The target was a winged helix-turn-helix DNA-binding domain containing protein.

Target sequence: MVGPGLTPTDTANVLFQAWTRPFAIQSDFARLNAAVIAMAASDGLITTRLAAGLYGRRWLITPTGLRRLYVLWAEHGGQPETIEEPSDAE

Starting antibody Fv, numbered sequentially along each chain: VH: EVQLQQSGTVLARPGASVKMSCEASGYGSLFDPLHWLKKRPGQGLEWIGTIIILPSYTSYNQRFKGKAKLTAVTSTSTAYMELSSLTNEDSAVYYCTRNDLWSDYREALDYWGQGTTLTVSS VL: DIQMTQTTSSLSASLGDRVTISCRASQDIYYELTWYQQKPDGTVKLLIYYTSNLVSGVPSRFSGSGSGTDYSLTISNLEQEDVANYFCQQSDSDPYTFGGGTKLEIK

Co-folded model of the target and the binder:
Amino acid sequence: MVGPGLTPTDTANVLFQAWTRPFAIQSDFARLNAAVIAMAASDGLITTRLAAGLYGRRWLITPTGLRRLYVLWAEHGGQPETIEEPSDAE
Amino acid sequence: EVQLQQSGTVLARPGASVKMSCEASGYGSLFDPLHWLKKRPGQGLEWIGTIIILPSYTSYNQRFKGKAKLTAVTSTSTAYMELSSLTNEDSAVYYCTRNDLWSDYREALDYWGQGTTLTVSS
Amino acid sequence: DIQMTQTTSSLSASLGDRVTISCRASQDIYYELTWYQQKPDGTVKLLIYYTSNLVSGVPSRFSGSGSGTDYSLTISNLEQEDVANYFCQQSDSDPYTFGGGTKLEIK
């Protein structure tokens, strides 16, 4: 059983934000999603690491996190719609 | 090796629309954010918007909403930008660039296309 | 939008010199500052990210520093290959914004 703020949908939303629009560690979004962020960071799905020994102010998705996001979408839905450009669109 | 190949120089009339392309190759090309930038002489670069080719997620600078439309074709790893209702202010060099999510400097624009020059004149 | 200002648009210096290029943000950007080099042929190369972190393969004579609103790029022991346009970028807030650039020439 998943507690409040730890649902697959909540996790996917945090991972998607960290992928598309990395967010500040001190932000309203981070405060509202604290439990998911703690779990995601502990699981190596998001990080503040920019390089060896260097840590920034924003949560960034990791390769493991991106893979997890696609698994969550496959199992629980919620993936944004993909709009393909028509092949003759010039 | 990551490469961004942009389409060639475009000449257009005021009021027209044009579409330019940026073909991405190399590891991670479908998932790395790809950015479009505008460069006019005497000005700094302006960020237009960002696309992730799969799943075709887009995010725009508010100043370019309605001017620019970003799309992509996943099978060819190609991003497109359409500029509409052209004016002289749209004459510029346009770059595509991308982050590399797999490198240590994934917040920086690590790979740049060669630029596409657009000239709008009557 | 955060405005990025490079007040010096061009700079002439001699081989072996030490030069400093300044970049100022209209508000605190919390070290989220990147430096790029654009060669005369138009190619763009990432030099430094997060204020002071040198990209692998960039000569150690390049260094970056700063905090708050004030950042700088320093090139020591200037070489002919350093002739280029140098511009800064902030990534603290959307939209990403860039300085107007500083063209470095060897006299």

All structures and binding effects described here were computed, and none was measured.

The first mutant combined H:Phe31→Leu and L:Tyr30→Lys (H: marks the heavy chain, L: the light chain, and target residues have no prefix). Predicted affinity worsened. H:Phe31 had rested against the helical residues Trp19, Leu66 and Tyr70, and L:Tyr30 against Arg57. The mutant could not be placed reliably, so poorer packing by leucine and repulsion between lysine and Arg57 remained conjectures.

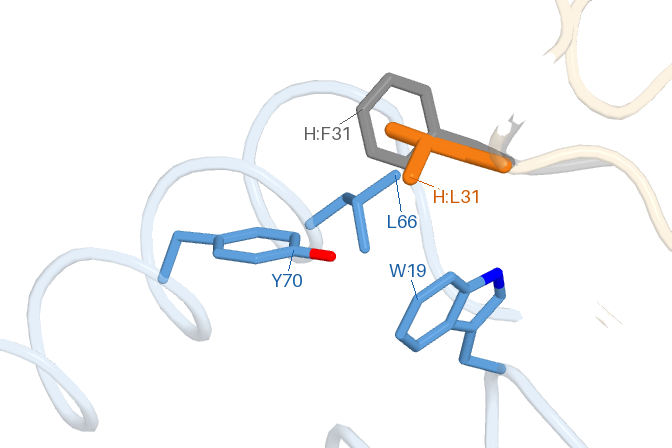
H:Phe31→Leu beside Trp19, Leu66 and Tyr70, with the old side chain gray, the new one orange and target residues blue. In every panel, a dashed line is a polar contact in that particular model; a bond that most other predictions lack is treated as absent in the text.

Predicted binding after L:Tyr30→Trp and L:Asp94→Glu remained comparable, and the starting design was retained. Tryptophan lay against Arg57 as tyrosine had, and glutamate preserved the salt bridge to Arg21. Both sites appeared to tolerate a larger side chain of similar chemistry.

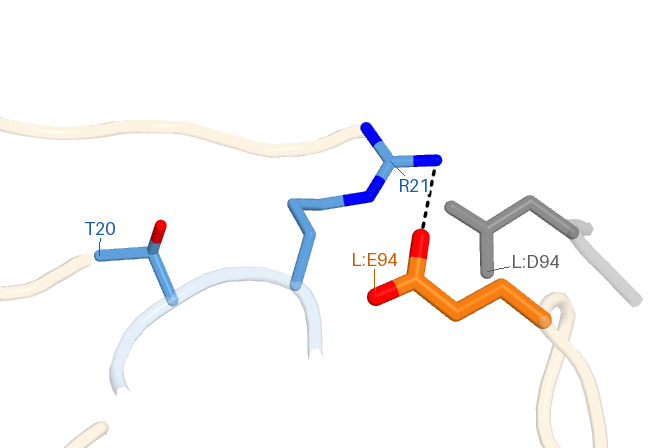
L:Asp94→Glu beside Thr20 and Arg21.

Judged against the starting design, H:Pro55→Glu with L:Tyr30→Val greatly diminished predicted binding. The original residues had touched Trp19 and Arg57, respectively, and no dependable structure emerged for their replacements. Putting a charge beside the largely nonpolar Trp19 may have been costly, as may losing the ring against Arg57.

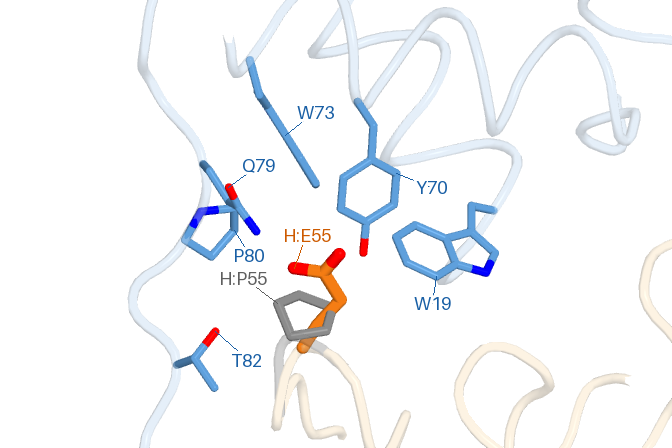
H:Pro55→Glu overlaid on the earlier pose, near Trp19, Tyr70 and Trp73.

Next came H:Phe31→Val with H:Tyr57→Met, and predicted affinity fell. Two aromatic rings were removed, one from Trp19, Leu66 and Tyr70, the other from Phe16 and Thr20. Reduced coverage of these helices was a plausible cause, although the mutant's binding geometry was uncertain.

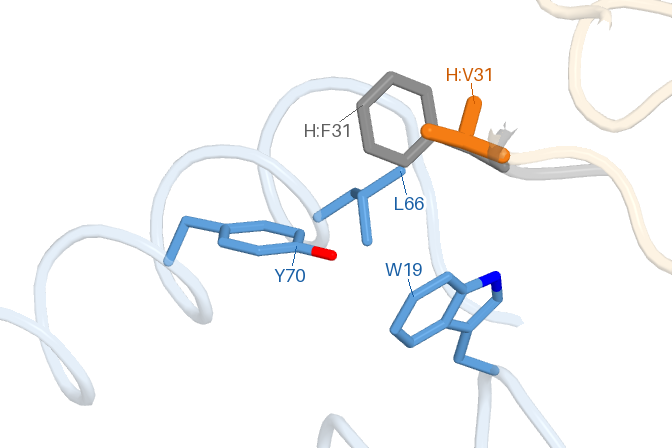
H:Phe31→Val overlaid on the earlier pose, near Trp19, Leu66 and Tyr70.

Modelled binding after H:Leu54→His and H:Glu107→Phe improved, making this the best design so far. H:Leu54 had offered Tyr70 only a backbone hydrogen bond, whereas histidine both hydrogen-bonded to it and packed against it. H:Phe107 gave up glutamate's salt bridge to Arg58 but still touched Arg58 and Leu60, and added Pro22 and Leu50. That mostly nonpolar patch probably suited a ring, though either mutation could have driven the gain.

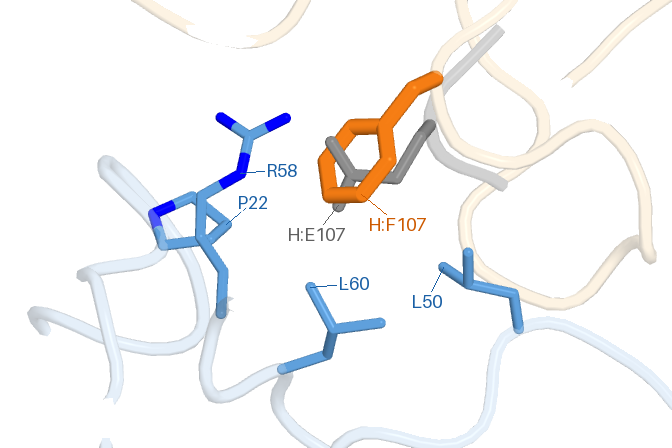
H:Glu107→Phe among Pro22, Leu50, Arg58 and Leu60.

Against this new best design, H:Asp104→Lys with L:Tyr96→Glu weakened predicted binding. H:Asp104 had rested on Ala51, while lysine only grazed Leu50. L:Tyr96 had lacked a steady partner, and glutamate merely brushed Arg58. Neither new charge formed a salt bridge, and H:Trp102 lost contact with Ile61 and Thr62.

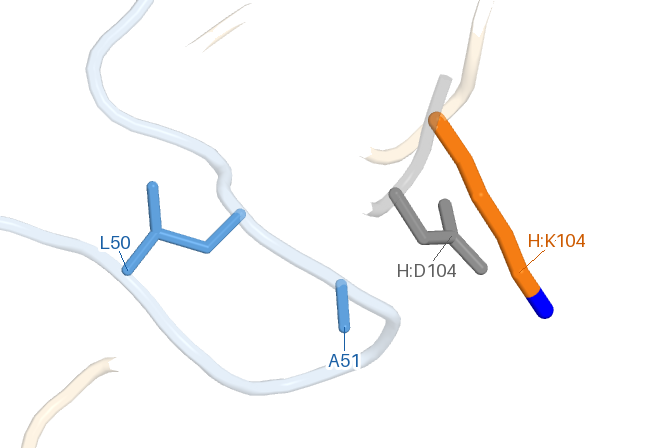
H:Asp104→Lys near Leu50 and Ala51.

The next mutant carried H:His54→Leu and H:Phe107→Gly. Computed affinity worsened. Leucine again held Tyr70 through the backbone alone, and glycine, having no side chain, replaced none of the contacts with Pro22, Leu50, Arg58 and Leu60. The result supported the value of the histidine and phenylalanine together without separating their contributions.

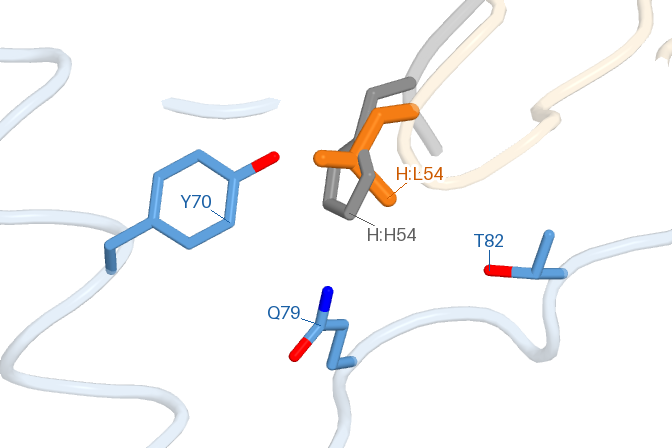
H:His54→Leu near Tyr70, Gln79 and Thr82.

Predicted binding after H:Trp102→His and L:Asp92→Glu deteriorated. Tryptophan had spanned Ile61, Thr62, Pro63 and Leu66, but the smaller, more polar histidine reached only Pro63. L:Glu92 kept the salt bridge to Arg57 and added a backbone hydrogen bond to Arg58, while L:Glu32 lost its bridge to Arg58. The cost could therefore have arisen on either chain.

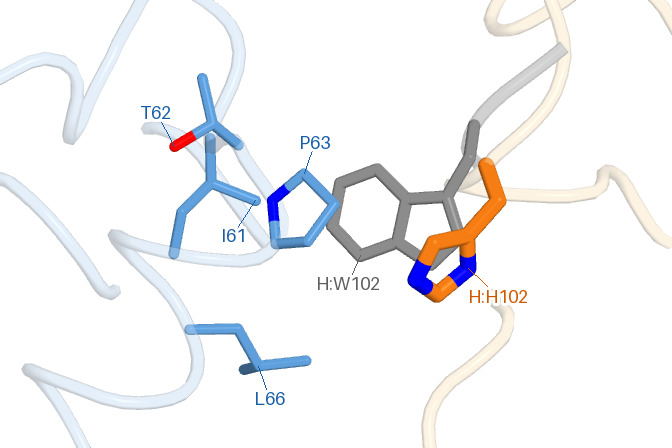
H:Trp102→His beside Ile61, Thr62, Pro63 and Leu66.

Compared with the best design so far, H:Leu101→Phe with L:Asp92→Leu diminished modelled binding. Phenylalanine kept leucine's contact with Trp19 and extended to Pro22 and Ile61. L:Leu92, however, could not form a salt bridge with Arg57 and only skimmed Arg58. Losing that charge pair may have outweighed the extra packing.

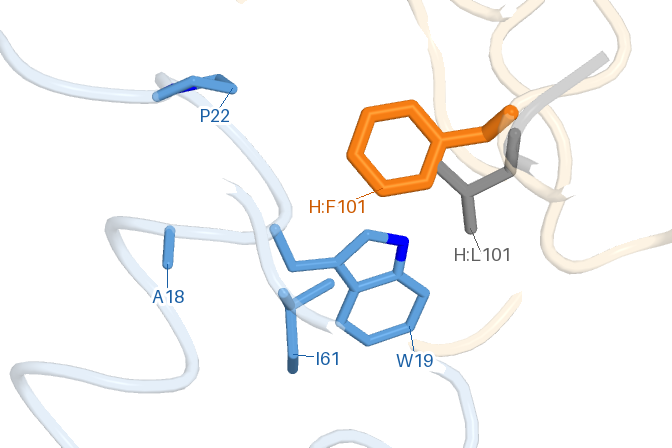
H:Leu101→Phe near Trp19, Pro22 and Ile61.

H:Tyr57→Met was then paired with L:Ser91→Gly, and predicted affinity dropped sharply. Tyrosine had covered Phe16 and Thr20, and the serine backbone had hydrogen-bonded to Arg58. Glycine could in principle keep such a bond but might loosen the loop. Without a trustworthy pose the cause stayed open, although both mutants containing H:Met57 had fared poorly.

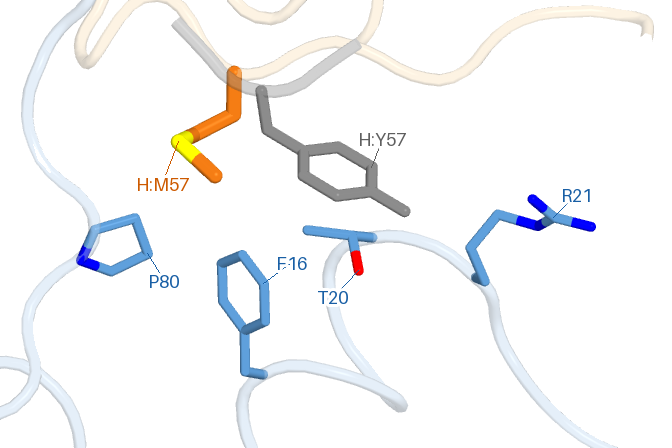
H:Tyr57→Met overlaid on the earlier pose, near Phe16, Thr20 and Arg21.

Computed binding after H:His54→Leu and H:Trp102→Leu deteriorated. H:Leu54 made only a backbone hydrogen bond to Tyr70, and H:Leu102 retained Pro63 while losing Ile61, Thr62 and Leu66. H:Phe31 also came away from Trp19 and Leu66. Leucine reached no further than histidine had at H:102, suggesting that this site needed breadth as well as hydrophobicity.

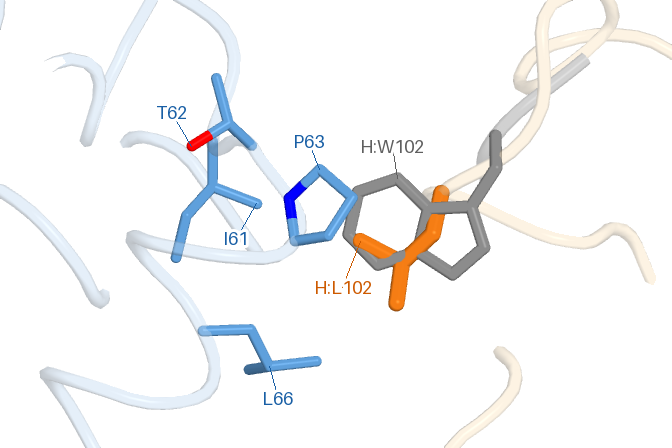
H:Trp102→Leu beside Ile61, Thr62, Pro63 and Leu66.

Judged against the best design so far, H:Phe31→Ile with H:Pro55→Val improved predicted binding, and both were carried forward. Isoleucine gave up Tyr70 but preserved the packing against Trp19 and Leu66 and the backbone hydrogen bond to Trp19. Valine reached Phe16 and Trp73 as well as proline's partner Trp19, plausibly filling this aromatic cluster better. Leucine and valine at H:31 had appeared in poorer mutants, but alongside other mutations, so a specific preference for isoleucine was not established.

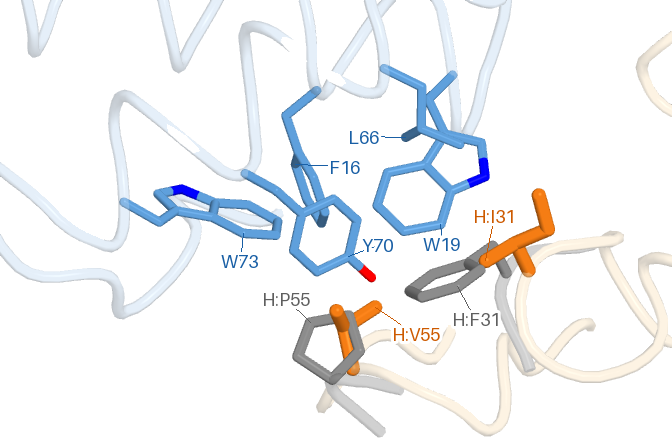
H:Pro55→Val and H:Phe31→Ile near Phe16, Trp19, Leu66, Tyr70 and Trp73, with the old binder overlaid on the new pose.

The following mutant introduced H:Pro33→Phe and H:Arg106→Tyr. Predicted affinity worsened. Unlike proline, H:Phe33 made steady contact, with Trp19 and Thr20. H:Tyr106 kept Leu60, added Pro22, and traded arginine's hydrogen bond to the Ile61 backbone for bonds to the backbones of Trp19 and Leu50. Meanwhile H:Ile31 lost its hydrogen bond to Trp19, H:Ile52 left Thr20, and H:Trp102 left Ile61. The new rings seemed to gain contacts at their neighbours' expense.

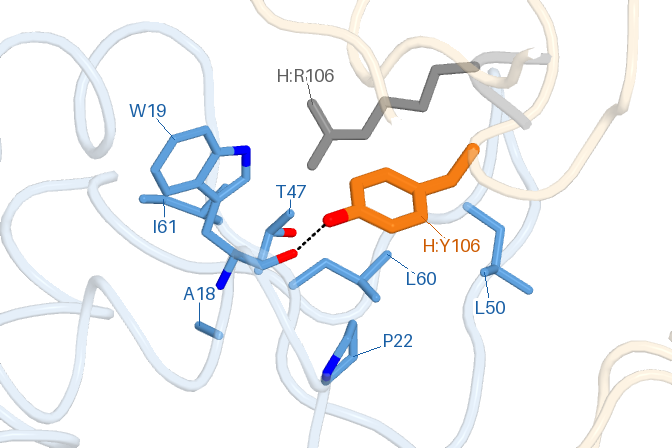
H:Arg106→Tyr among Trp19, Pro22, Leu50, Leu60 and Ile61.

Modelled binding after H:Ile31→Phe and H:Phe107→Gly declined. The restored H:Phe31 regained Tyr70, but glycine again vacated the patch around Pro22 and Leu60, and L:Asp94 lost its salt bridge to Arg21. Both mutants with H:Gly107 had thus lost ground, consistent with a need to fill that patch.

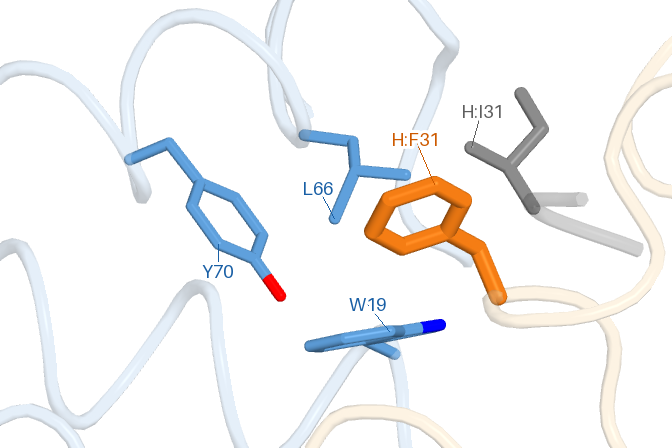
H:Ile31→Phe beside Trp19, Leu66 and Tyr70.

Relative to the best design so far, H:Val55→Gln with H:Phe107→Tyr greatly weakened predicted binding. Glutamine kept Trp19 and Trp73 and gained hydrogen bonds to Tyr70, Gln79 and Thr82, but lost Phe16. Tyrosine retained only Leu60 among phenylalanine's partners. Both mutations brought polar groups into largely nonpolar sites, where the new bonds may not have repaid the cost of shedding water.

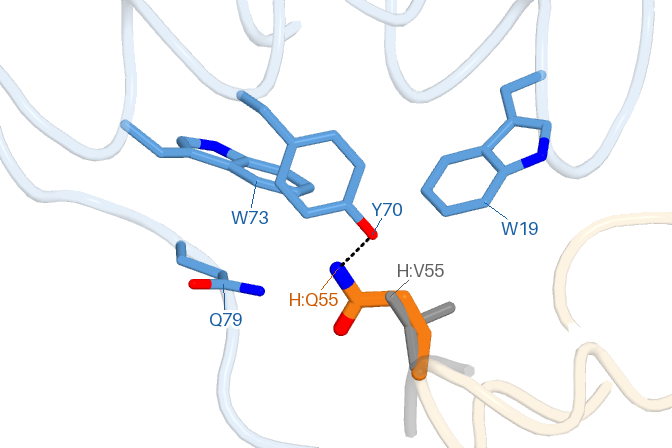
H:Val55→Gln near Trp19, Tyr70, Trp73 and Gln79, with the old binder overlaid on the new pose.

Next came H:Trp102→Phe with H:Arg106→Pro. Predicted affinity improved, and both were kept. Phenylalanine covered Ile61, Thr62, Pro63 and Leu66, as tryptophan had. Proline stayed against Leu60 but lost the hydrogen bond to Ile61. Elsewhere, H:Tyr105 took over Leu50 from H:Phe107, and H:Thr71 gained a hydrogen bond to Glu85. These contacts did not clearly explain the gain, though proline may have stiffened CDR-H3 in a favorable shape.

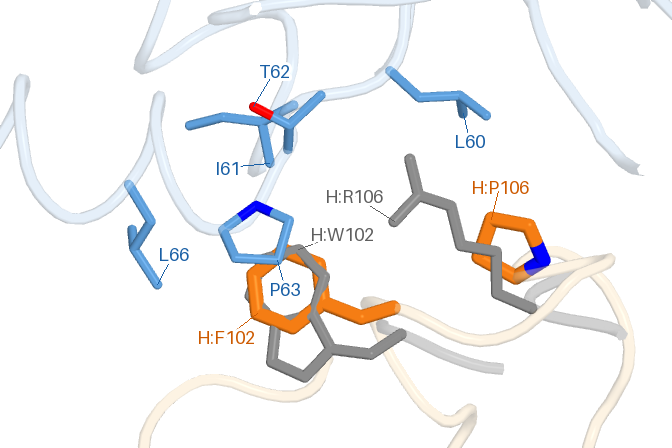
H:Trp102→Phe and H:Arg106→Pro near Leu60, Ile61, Thr62, Pro63 and Leu66, with the old binder overlaid on the new pose.

Predicted binding after H:Pro33→His and H:Asp104→Pro remained comparable, so neither was adopted. Where H:Pro33 had no steady partner, histidine touched Thr20 and hydrogen-bonded to the Trp19 backbone. H:Pro104, like the aspartate, only grazed the target. The framework residues H:Lys19 and H:Thr71 lost contact with Glu85, perhaps offsetting any gain.

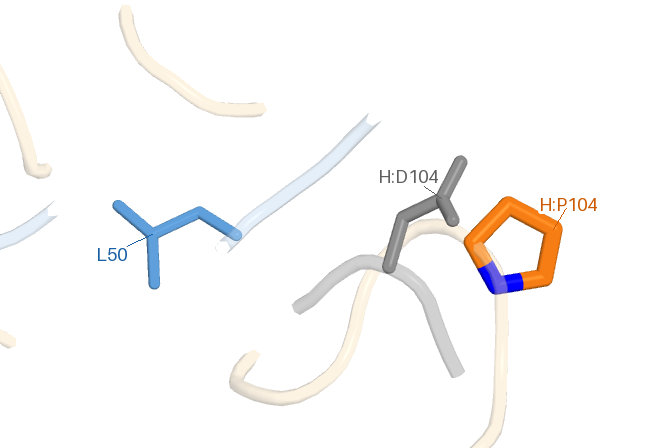
H:Asp104→Pro near Leu50.

The best design overall carried H:Phe31→Ile, H:Leu54→His, H:Pro55→Val, H:Trp102→Phe, H:Arg106→Pro and H:Glu107→Phe, with the light chain unchanged. Its interface was modelled with confidence, and it was predicted to bind far better than the starting design.

Final sequence: VH: EVQLQQSGTVLARPGASVKMSCEASGYGSLIDPLHWLKKRPGQGLEWIGTIIIHVSYTSYNQRFKGKAKLTAVTSTSTAYMELSSLTNEDSAVYYCTRNDLFSDYPFALDYWGQGTTLTVSS VL: DIQMTQTTSSLSASLGDRVTISCRASQDIYYELTWYQQKPDGTVKLLIYYTSNLVSGVPSRFSGSGSGTDYSLTISNLEQEDVANYFCQQSDSDPYTFGGGTKLEIK

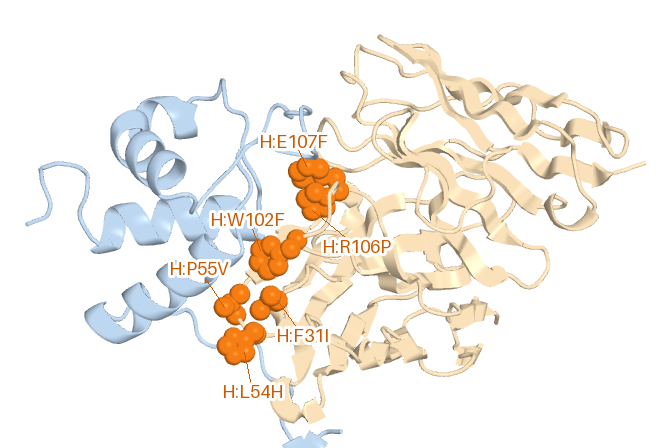
The final complex, with the target pale blue, the binder pale orange and side chains that differ from the start as orange spheres.

The predictions favored nonpolar heavy-chain packing across two adjoining target surfaces. On the helical face around Phe16, Trp19, Tyr70 and Trp73, this meant branched side chains at H:31, H:52 and H:55, tyrosine at H:57, and a histidine at H:54 able to pack and hydrogen-bond. Around Pro22 and the stretch from Leu60 to Leu66, it meant leucine at H:101, phenylalanines at H:102 and H:107, and proline at H:106. The favored design also retained its charge pairs: L:Glu32 with Arg58, L:Asp92 with Arg57, L:Asp94 with Arg21, and H:Lys19 with Glu85.

The predictions disfavored mutants with glutamate or glutamine at H:55, methionine at H:57, histidine or leucine at H:102, glycine or tyrosine at H:107, leucine at L:92, or bulky rings at both H:33 and H:106. Because mutations came in pairs, each single-site preference remained an inference. In general, the predictions favored filling nonpolar patches while keeping the neighbouring packing and the light chain's salt bridges intact.